# Substitutions in a nanobody against a response regulatory domain

The starting design was a nanobody (VHH) modelled against a response regulatory domain-containing protein from Pseudomonadota.

Target sequence: MIPFACIPAALPPFSLARHADTILVVEDESFVCELAAEALLDEGYRVLTAADAEEAEAILSREHVDLLFTDIDLARNTNGIALARSARRSLPRLPVVYTSGGRDGLSAAEAVNESVFMPKPYRAAQLVAVTNDLLRHRG

Starting nanobody: EVQLVESGGGLVQPGRSLTLSCAASGFTISDYTMGWYRQAPGKQRELVAAIRDGKPGYADSVKGRFTISRDNAKNSIYLQMNSLRPEDTALYYCAAINYRIGSRYWGQGTQVTVSS

The predicted pose of the binder on its target:
């Protein structure tokens, strides 16, 4: 099932927006993290990776990040919901994409405003399309 | 000069094992995510296994049969491939990626052929 069918891979690419932008991928499973990062790198994004919320917060404090892509369930009893809320306190307009293998979605109370939920498994093209769309609507 | 040099490929019968090696020079692998990719004729390159901070991960097609490992003292990674199947036939590449500085390195590959 493709729950994000209204933004298909057929959307026109905005390659200029992709070249300068940095995506932070937060994923504790190394194979899954590498697949996501590779797809975004191949599209021309700069990619930073973190395995847990502590590492992700350190990156957000030191690096420019244009989109947060985070698994909900992270190592060391941390989670992507809390991470996204913390990031939005410092970067109120930061685009956020959540992913999870154990959930079908997030409630409005859990999700930050104007975020996207992408359930696992997802295809590389879905990740790229959502990322492109969210960065196009920024500013 | 940065290099990744794969070795250990060859022709083996189905059900047998091979160990691939990848020796890195010009950089220290401990700062990198290391991986093995493969590409069969007419197919897209696919990630087979990756290791980051000592935590390995595998494609579903190889789980339980392949094991990636890292030896920082030898600046090398390995891929132990057990119970090989004809569909494992491919050119196997070592890769090193440091996302923070944007560097990605590839080896030239080592051929694995699984055939009767």
């Amino acid at each position: 099932m493709i729950p994000f069918a209204c933004i298909p891979a057929a959307l026109p690419p905005f390659s200029l927006a992709r070249h300068a932008d940095t995506i932070l991928v937060v994923e504790d499973e190394s194979f899954v993290c590498e697949l996501a990062a590779e797809a975004l790198l191949d599209e021309g994004y700069r990619v930073l990776t973190a395995a847990d919320a502590e590492e992700a917060e350190a990156i957000l404090s030191r690096e420019h990040v244009d989109l947060l892509f985070t698994d909900i369930d992270l190592a060391r009893n941390t989670n992507g919901i809390a991470l996204a809320r913390s990031a939005r306190r410092s970067l109120p307009r930061l685009p956020v994409v959540y992913t999870s293998g154990g959930r079908d979605g997030l409630s409005a109370a859990e999700a930050v405003n104007e975020s996207v939920f992408m359930p696992k498994p997802y295809r590389a093209a879905q990740l790229v399309a959502v990322t492109n769309d969210l960065l196009r609507h920024r500013g | 000069e940065v290099q990744l040099v794969e070795s250990g490929g060859g022709l083996v019968q189905p059900g047998r094992s091979l160990t691939l090696s990848c020796a890195a020079s010009g950089f220290t692998i401990s700062d990198y995510t290391m991986g093995w990719y493969r590409q069969a004729p007419g197919k897209q390159r696919e990630l087979v296994a990756a290791i980051r901070d000592g935590k390995p991960g595998y494609a579903d097609s190889v789980k339980g049969r392949f094991t990636i490992s890292r030896d920082n003292a030898k600046n090398s990674i390995y891929l132990q491939m057990n119970s090989l199947r004809p569909e494992d036939t491919a050119l196997y590449y070592c890769a090193a990626i440091n996302y923070r500085i944007g560097s990605r390195y590839w080896g030239q590959g080592t051929q694995v052929t699984v055939s009767s």

Numbering is sequential along each chain, not by an antibody scheme. Nanobody framework residues Y37 and L47, with part of CDR2, lay against the target helix bearing S30, F31, E34 and E38. In CDR3, Y99 reached between that helix and the strand bearing target T49.

All structures and binding changes came from a computer model's assessment of each mutant's interface, not from measurement. Each mutant was made from the best design so far, called the working design.

## R52L and Y58F

In CDR2, R52 hydrogen-bonded to target T49, and Y58 grazed target F31. With both substitutions in place, predicted binding fell sharply. No reliable pose emerged. Losing the polar arginine may have mattered, but the substitutions were not separated.

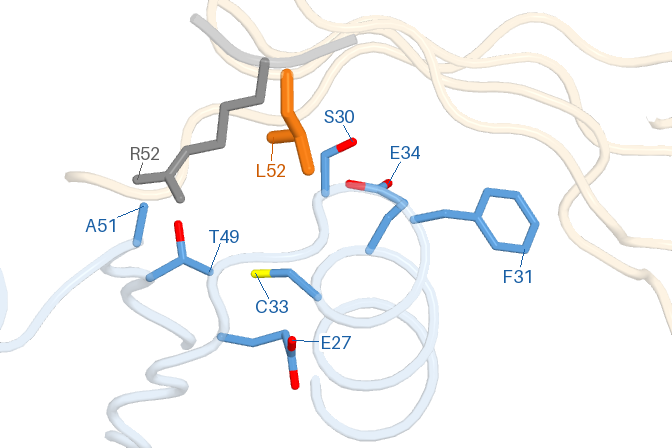
R52L, with the old side chain gray, the new one orange, and target residues including S30, E34 and T49 blue. Throughout, dashed lines are the polar contacts of just the one model drawn; the text counts only contacts that most of the models share.

## T33F and Y99F

CDR1 residue T33 grazed target E34, while nanobody Y99 hydrogen-bonded to E34 and packed against target A37, L41, V47 and T49. Relative to the working design, predicted binding deteriorated greatly. The mutant could not be placed confidently. Crowding at position 33 or loss of the tyrosine hydroxyl could have been responsible.

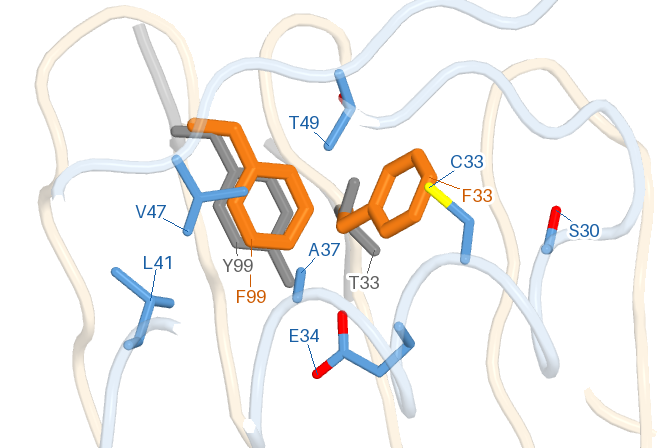
T33F and Y99F beside target E34, A37, L41 and T49.

## R100H

CDR3 residue R100 lightly touched target R46, L48 and E63. Histidine raised the predicted affinity and was carried forward. H100 packed against target L48 and I59 and hydrogen-bonded to the T49 backbone, although nanobody R52 lost its bond to T49. The compact ring probably fitted this strand surface better in this design.

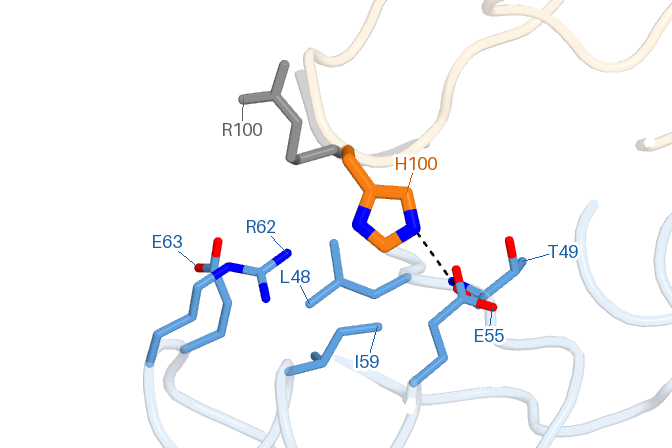
R100H among target L48, T49, I59 and R62.

## I101T

CDR3 residue I101 had no consistent target contact. With threonine in place, predicted binding stayed about level, and isoleucine was retained. T101 brushed target R46, V47 and L48. Nanobody R52 regained hydrogen bonding to target T49 while Y99 lost contacts with the target helix, changes that may have offset each other.

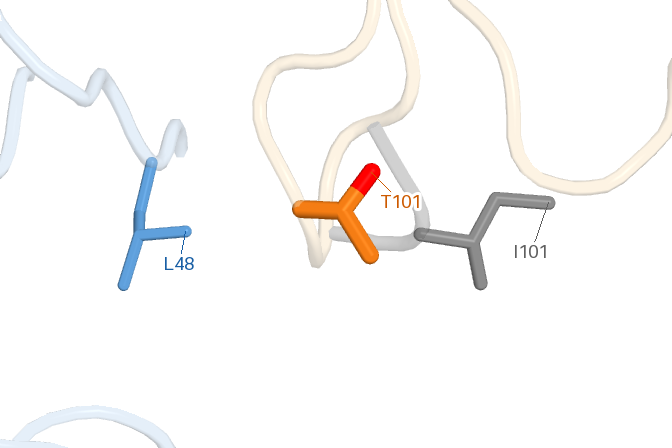
I101T near target L48.

## Y99I and R104I

Nanobody Y99 spanned the target helix and strand, and CDR3 residue R104 now only skimmed target E38, L41 and D42. Against the working design, modelled binding was much poorer. No dependable pose was found. Isoleucine offered neither a hydroxyl nor a positive charge to this acidic helix, and either loss may have contributed.

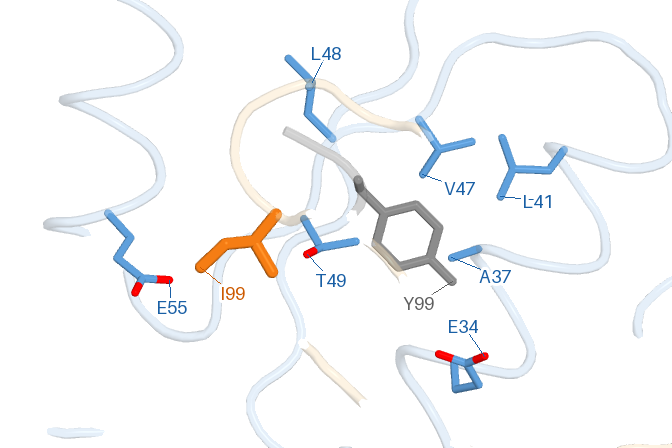
Y99I with target E34, A37, L41 and V47.

## T33V and Y99V

Nanobody T33 lay at the edge of target E34, to which nanobody Y99 hydrogen-bonded. The paired valines greatly lowered predicted affinity. V33 packed against E34, but V99 only grazed target L48 and T49, and nanobody H100 lost its hold on T49 and I59. Valine was probably too short to replace tyrosine, although its effect was not isolated.

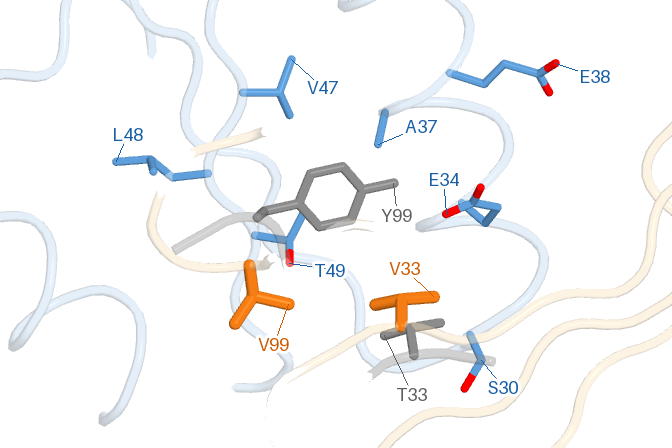
T33V and Y99V near target E34, L48 and T49.

## A59Y and H100T

CDR2 residue A59 rested on target F31, while nanobody H100 engaged target L48, T49 and I59. With both substitutions in place, predicted binding fell. Y59 still met F31, but T100 made only glancing contact with the strand. The pose shifted, and nanobody R52 exchanged its salt bridge to target E55 for one to E34. Either added bulk or the lost histidine could have moved the nanobody.

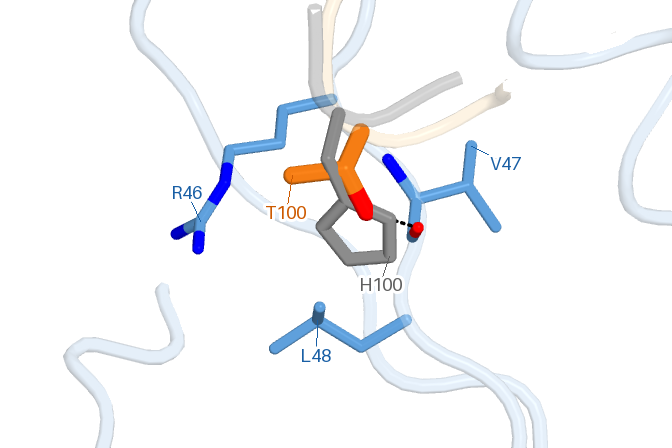
H100T near target R46, V47 and L48, with the old nanobody laid onto the new pose.

## Y99A and H100F

Nanobody Y99 covered target A37, L41 and V47, and H100 packed against target L48 and I59. Relative to the working design, computed binding deteriorated. A99 made a backbone-to-backbone hydrogen bond with target T49, and F100 leaned on target R62. These contacts apparently did not make up for those lost.

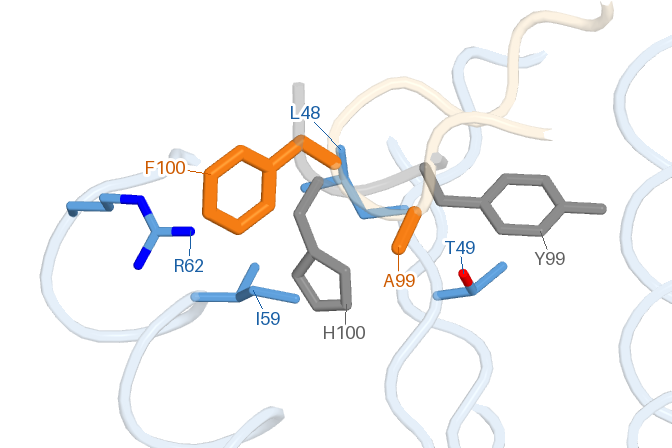
Y99A and H100F beside target L48, T49, I59 and R62, with the old nanobody laid onto the new pose.

## A50L

The backbone of CDR2 residue A50 hydrogen-bonded to target S30. Leucine sharply lowered the expected affinity. No credible pose remained, plausibly because there was no room for a larger side chain so near the helix.

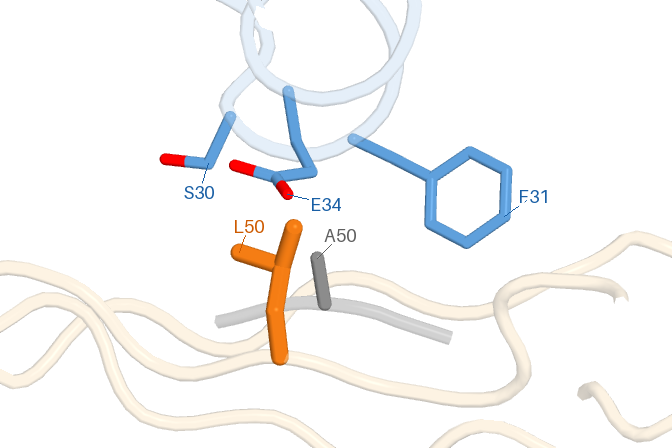
A50L beside target S30, F31 and E34.

## R104F

Nanobody R104 made marginal contact with target E38, L41 and D42. With phenylalanine in place, predicted binding fell steeply. The complex could not be modelled with confidence. Arginine may have supplied attraction to the acidic residues, which does not require close packing.

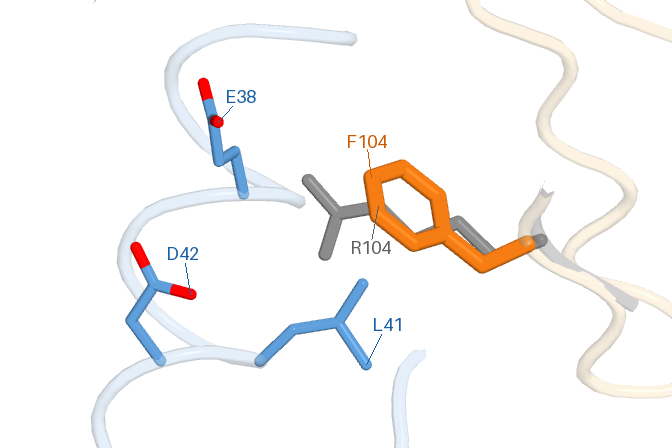
R104F near target E38, L41 and D42, with the mutant laid onto the earlier design's pose.

## K55H

CDR2 residue K55 hydrogen-bonded through its backbone to target S30. Compared with the working design, predicted binding weakened. H55 kept that bond, so the contacts did not explain the decline.

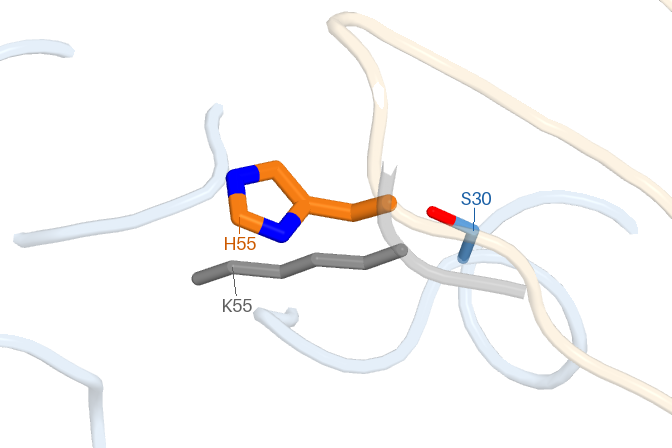
K55H next to target S30.

## R52K

Nanobody R52 formed a salt bridge with target E55. Lysine left predicted affinity essentially unchanged and was not adopted. K52 hydrogen-bonded to target T49 and, through its backbone, to S30. Another long, positive side chain thus seemed an adequate replacement.

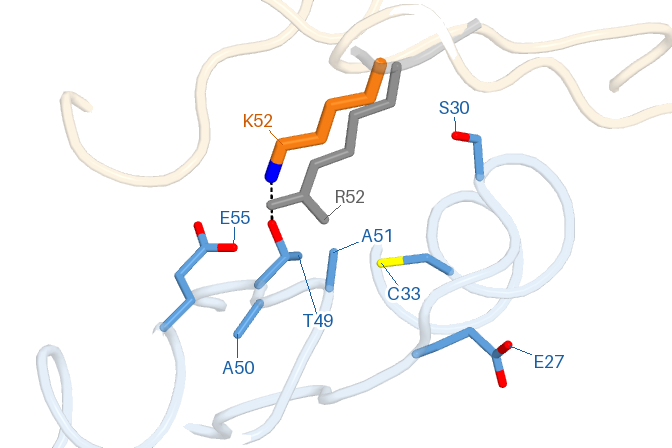
R52K among target S30, T49 and E55.

## R104S

Nanobody R104 lay loosely against target E38, L41 and D42. With serine in place, modelled binding dropped greatly. No trustworthy pose resulted. Since a small polar residue fared as poorly as an aromatic one, arginine's charge and reach were probably important.

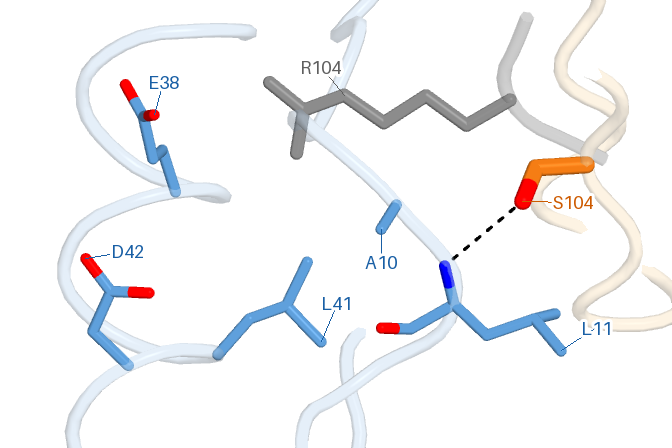
R104S with target E38, L41 and D42.

## G54D and I97R

CDR2 residue G54 had no stable target contact, and CDR3 residue I97 grazed target E34 and L41. Relative to the working design, predicted binding improved greatly, and both substitutions were carried forward.

R97 formed a salt bridge with target E34, packed against A37 and T49, and hydrogen-bonded to T49. Nanobody T33 gained a hydrogen bond to E34, while Y37 and Y99 lost theirs. Arginine appeared to take over the link between helix and strand, adding a complementary charge. D54 made no steady contact, but neither substitution was tested alone.

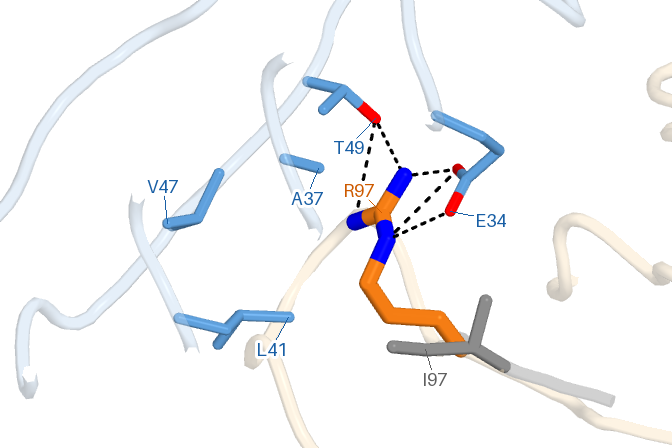
I97R among target E34, A37, L41 and T49.

## R52T and R104K

Nanobody R52 now bonded to target T49 and E55, while R104 formed a salt bridge with target E38 and packed against L41. The pair of substitutions greatly lowered predicted affinity. T52 bonded instead to target S30, and K104 kept the salt bridge without the L41 packing. Shorter reach at either position, or the lost charge at 52, may have been the cause.

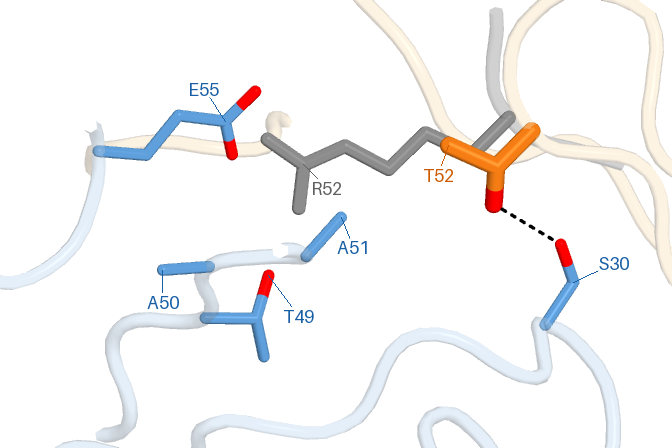
R52T near target S30, T49 and E55.

## H100R

Nanobody H100 by now only brushed target L48, R62 and E63. With arginine restored, predicted binding stayed about level, and histidine was kept. R100 sat near the like-charged target R62 without evident cost. Histidine's earlier advantage had probably depended on packing that was no longer present.

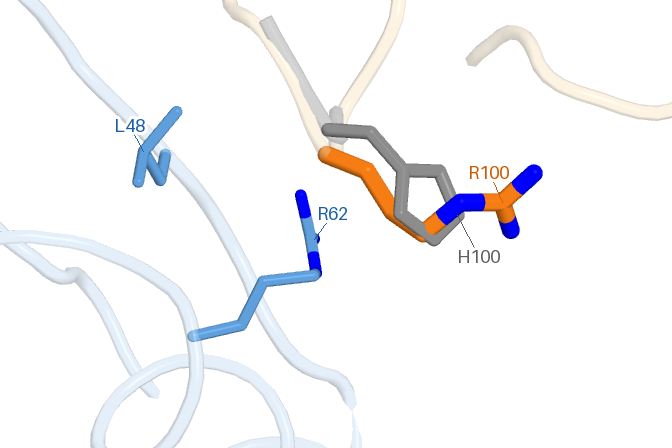
H100R beside target L48 and R62.

## A59V and R97K

Nanobody A59 packed against target F31, and R97 linked target E34, A37 and T49. Relative to the working design, computed binding deteriorated. V59 stayed on F31, while K97 formed salt bridges with target E34 and E38 but no longer engaged T49. This suggested that charge alone did not replace arginine, although valine may also have contributed.

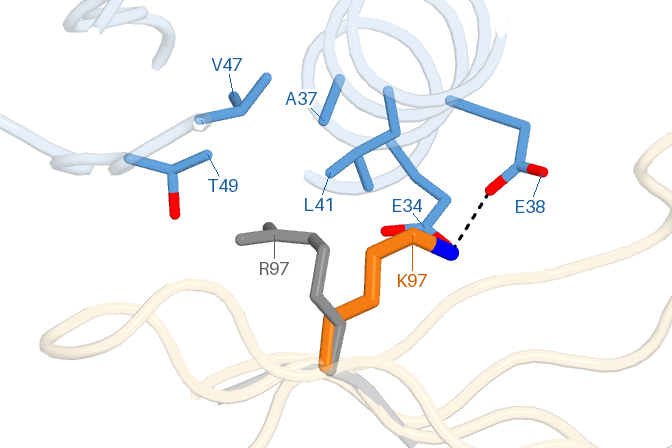
R97K among target E34, E38, L41 and T49.

## The design with G54D, I97R and R100H

The best design overall carried these three substitutions. Its predicted binding was far better than that of the start, and its interface was modelled with moderate confidence.

Final nanobody: EVQLVESGGGLVQPGRSLTLSCAASGFTISDYTMGWYRQAPGKQRELVAAIRDDKPGYADSVKGRFTISRDNAKNSIYLQMNSLRPEDTALYYCAARNYHIGSRYWGQGTQVTVSS

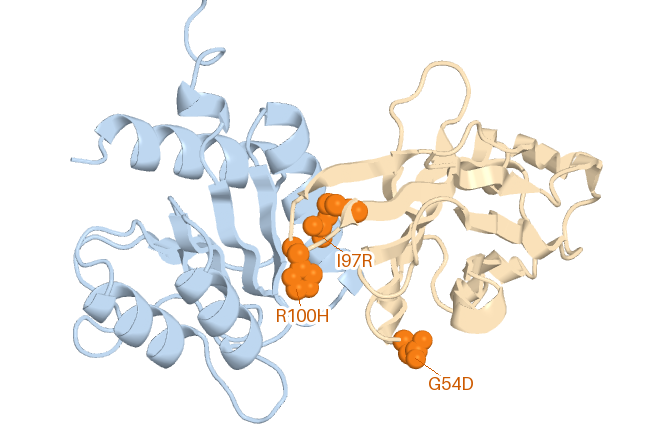
The whole final complex, with the target pale blue, the nanobody pale orange and side chains that differ from the start as orange spheres.

The predictions favored a binder that met the target's acidic residues with long, positive side chains: R97 at target E34, R104 and framework R45 at target E38, and R52 at target E55. Lysine was tolerated at position 52. They also favored hydrogen bonds to target T49, supplied by nanobody R52, R97 and the Y99 backbone. Nonpolar nanobody L47 and A59 covered target F31, Y37 rested on target E38, and the CDR2 backbone held target S30. Nanobody position 101 accepted threonine, and the benefit of H100 depended on the rest of the design.

The predictions disfavored bulk at nanobody position 50, histidine at 55 and uncharged residues at 104. Every replacement of Y99 or A59, and every uncharged replacement of R52, also accompanied weaker predicted binding, although always alongside a second substitution.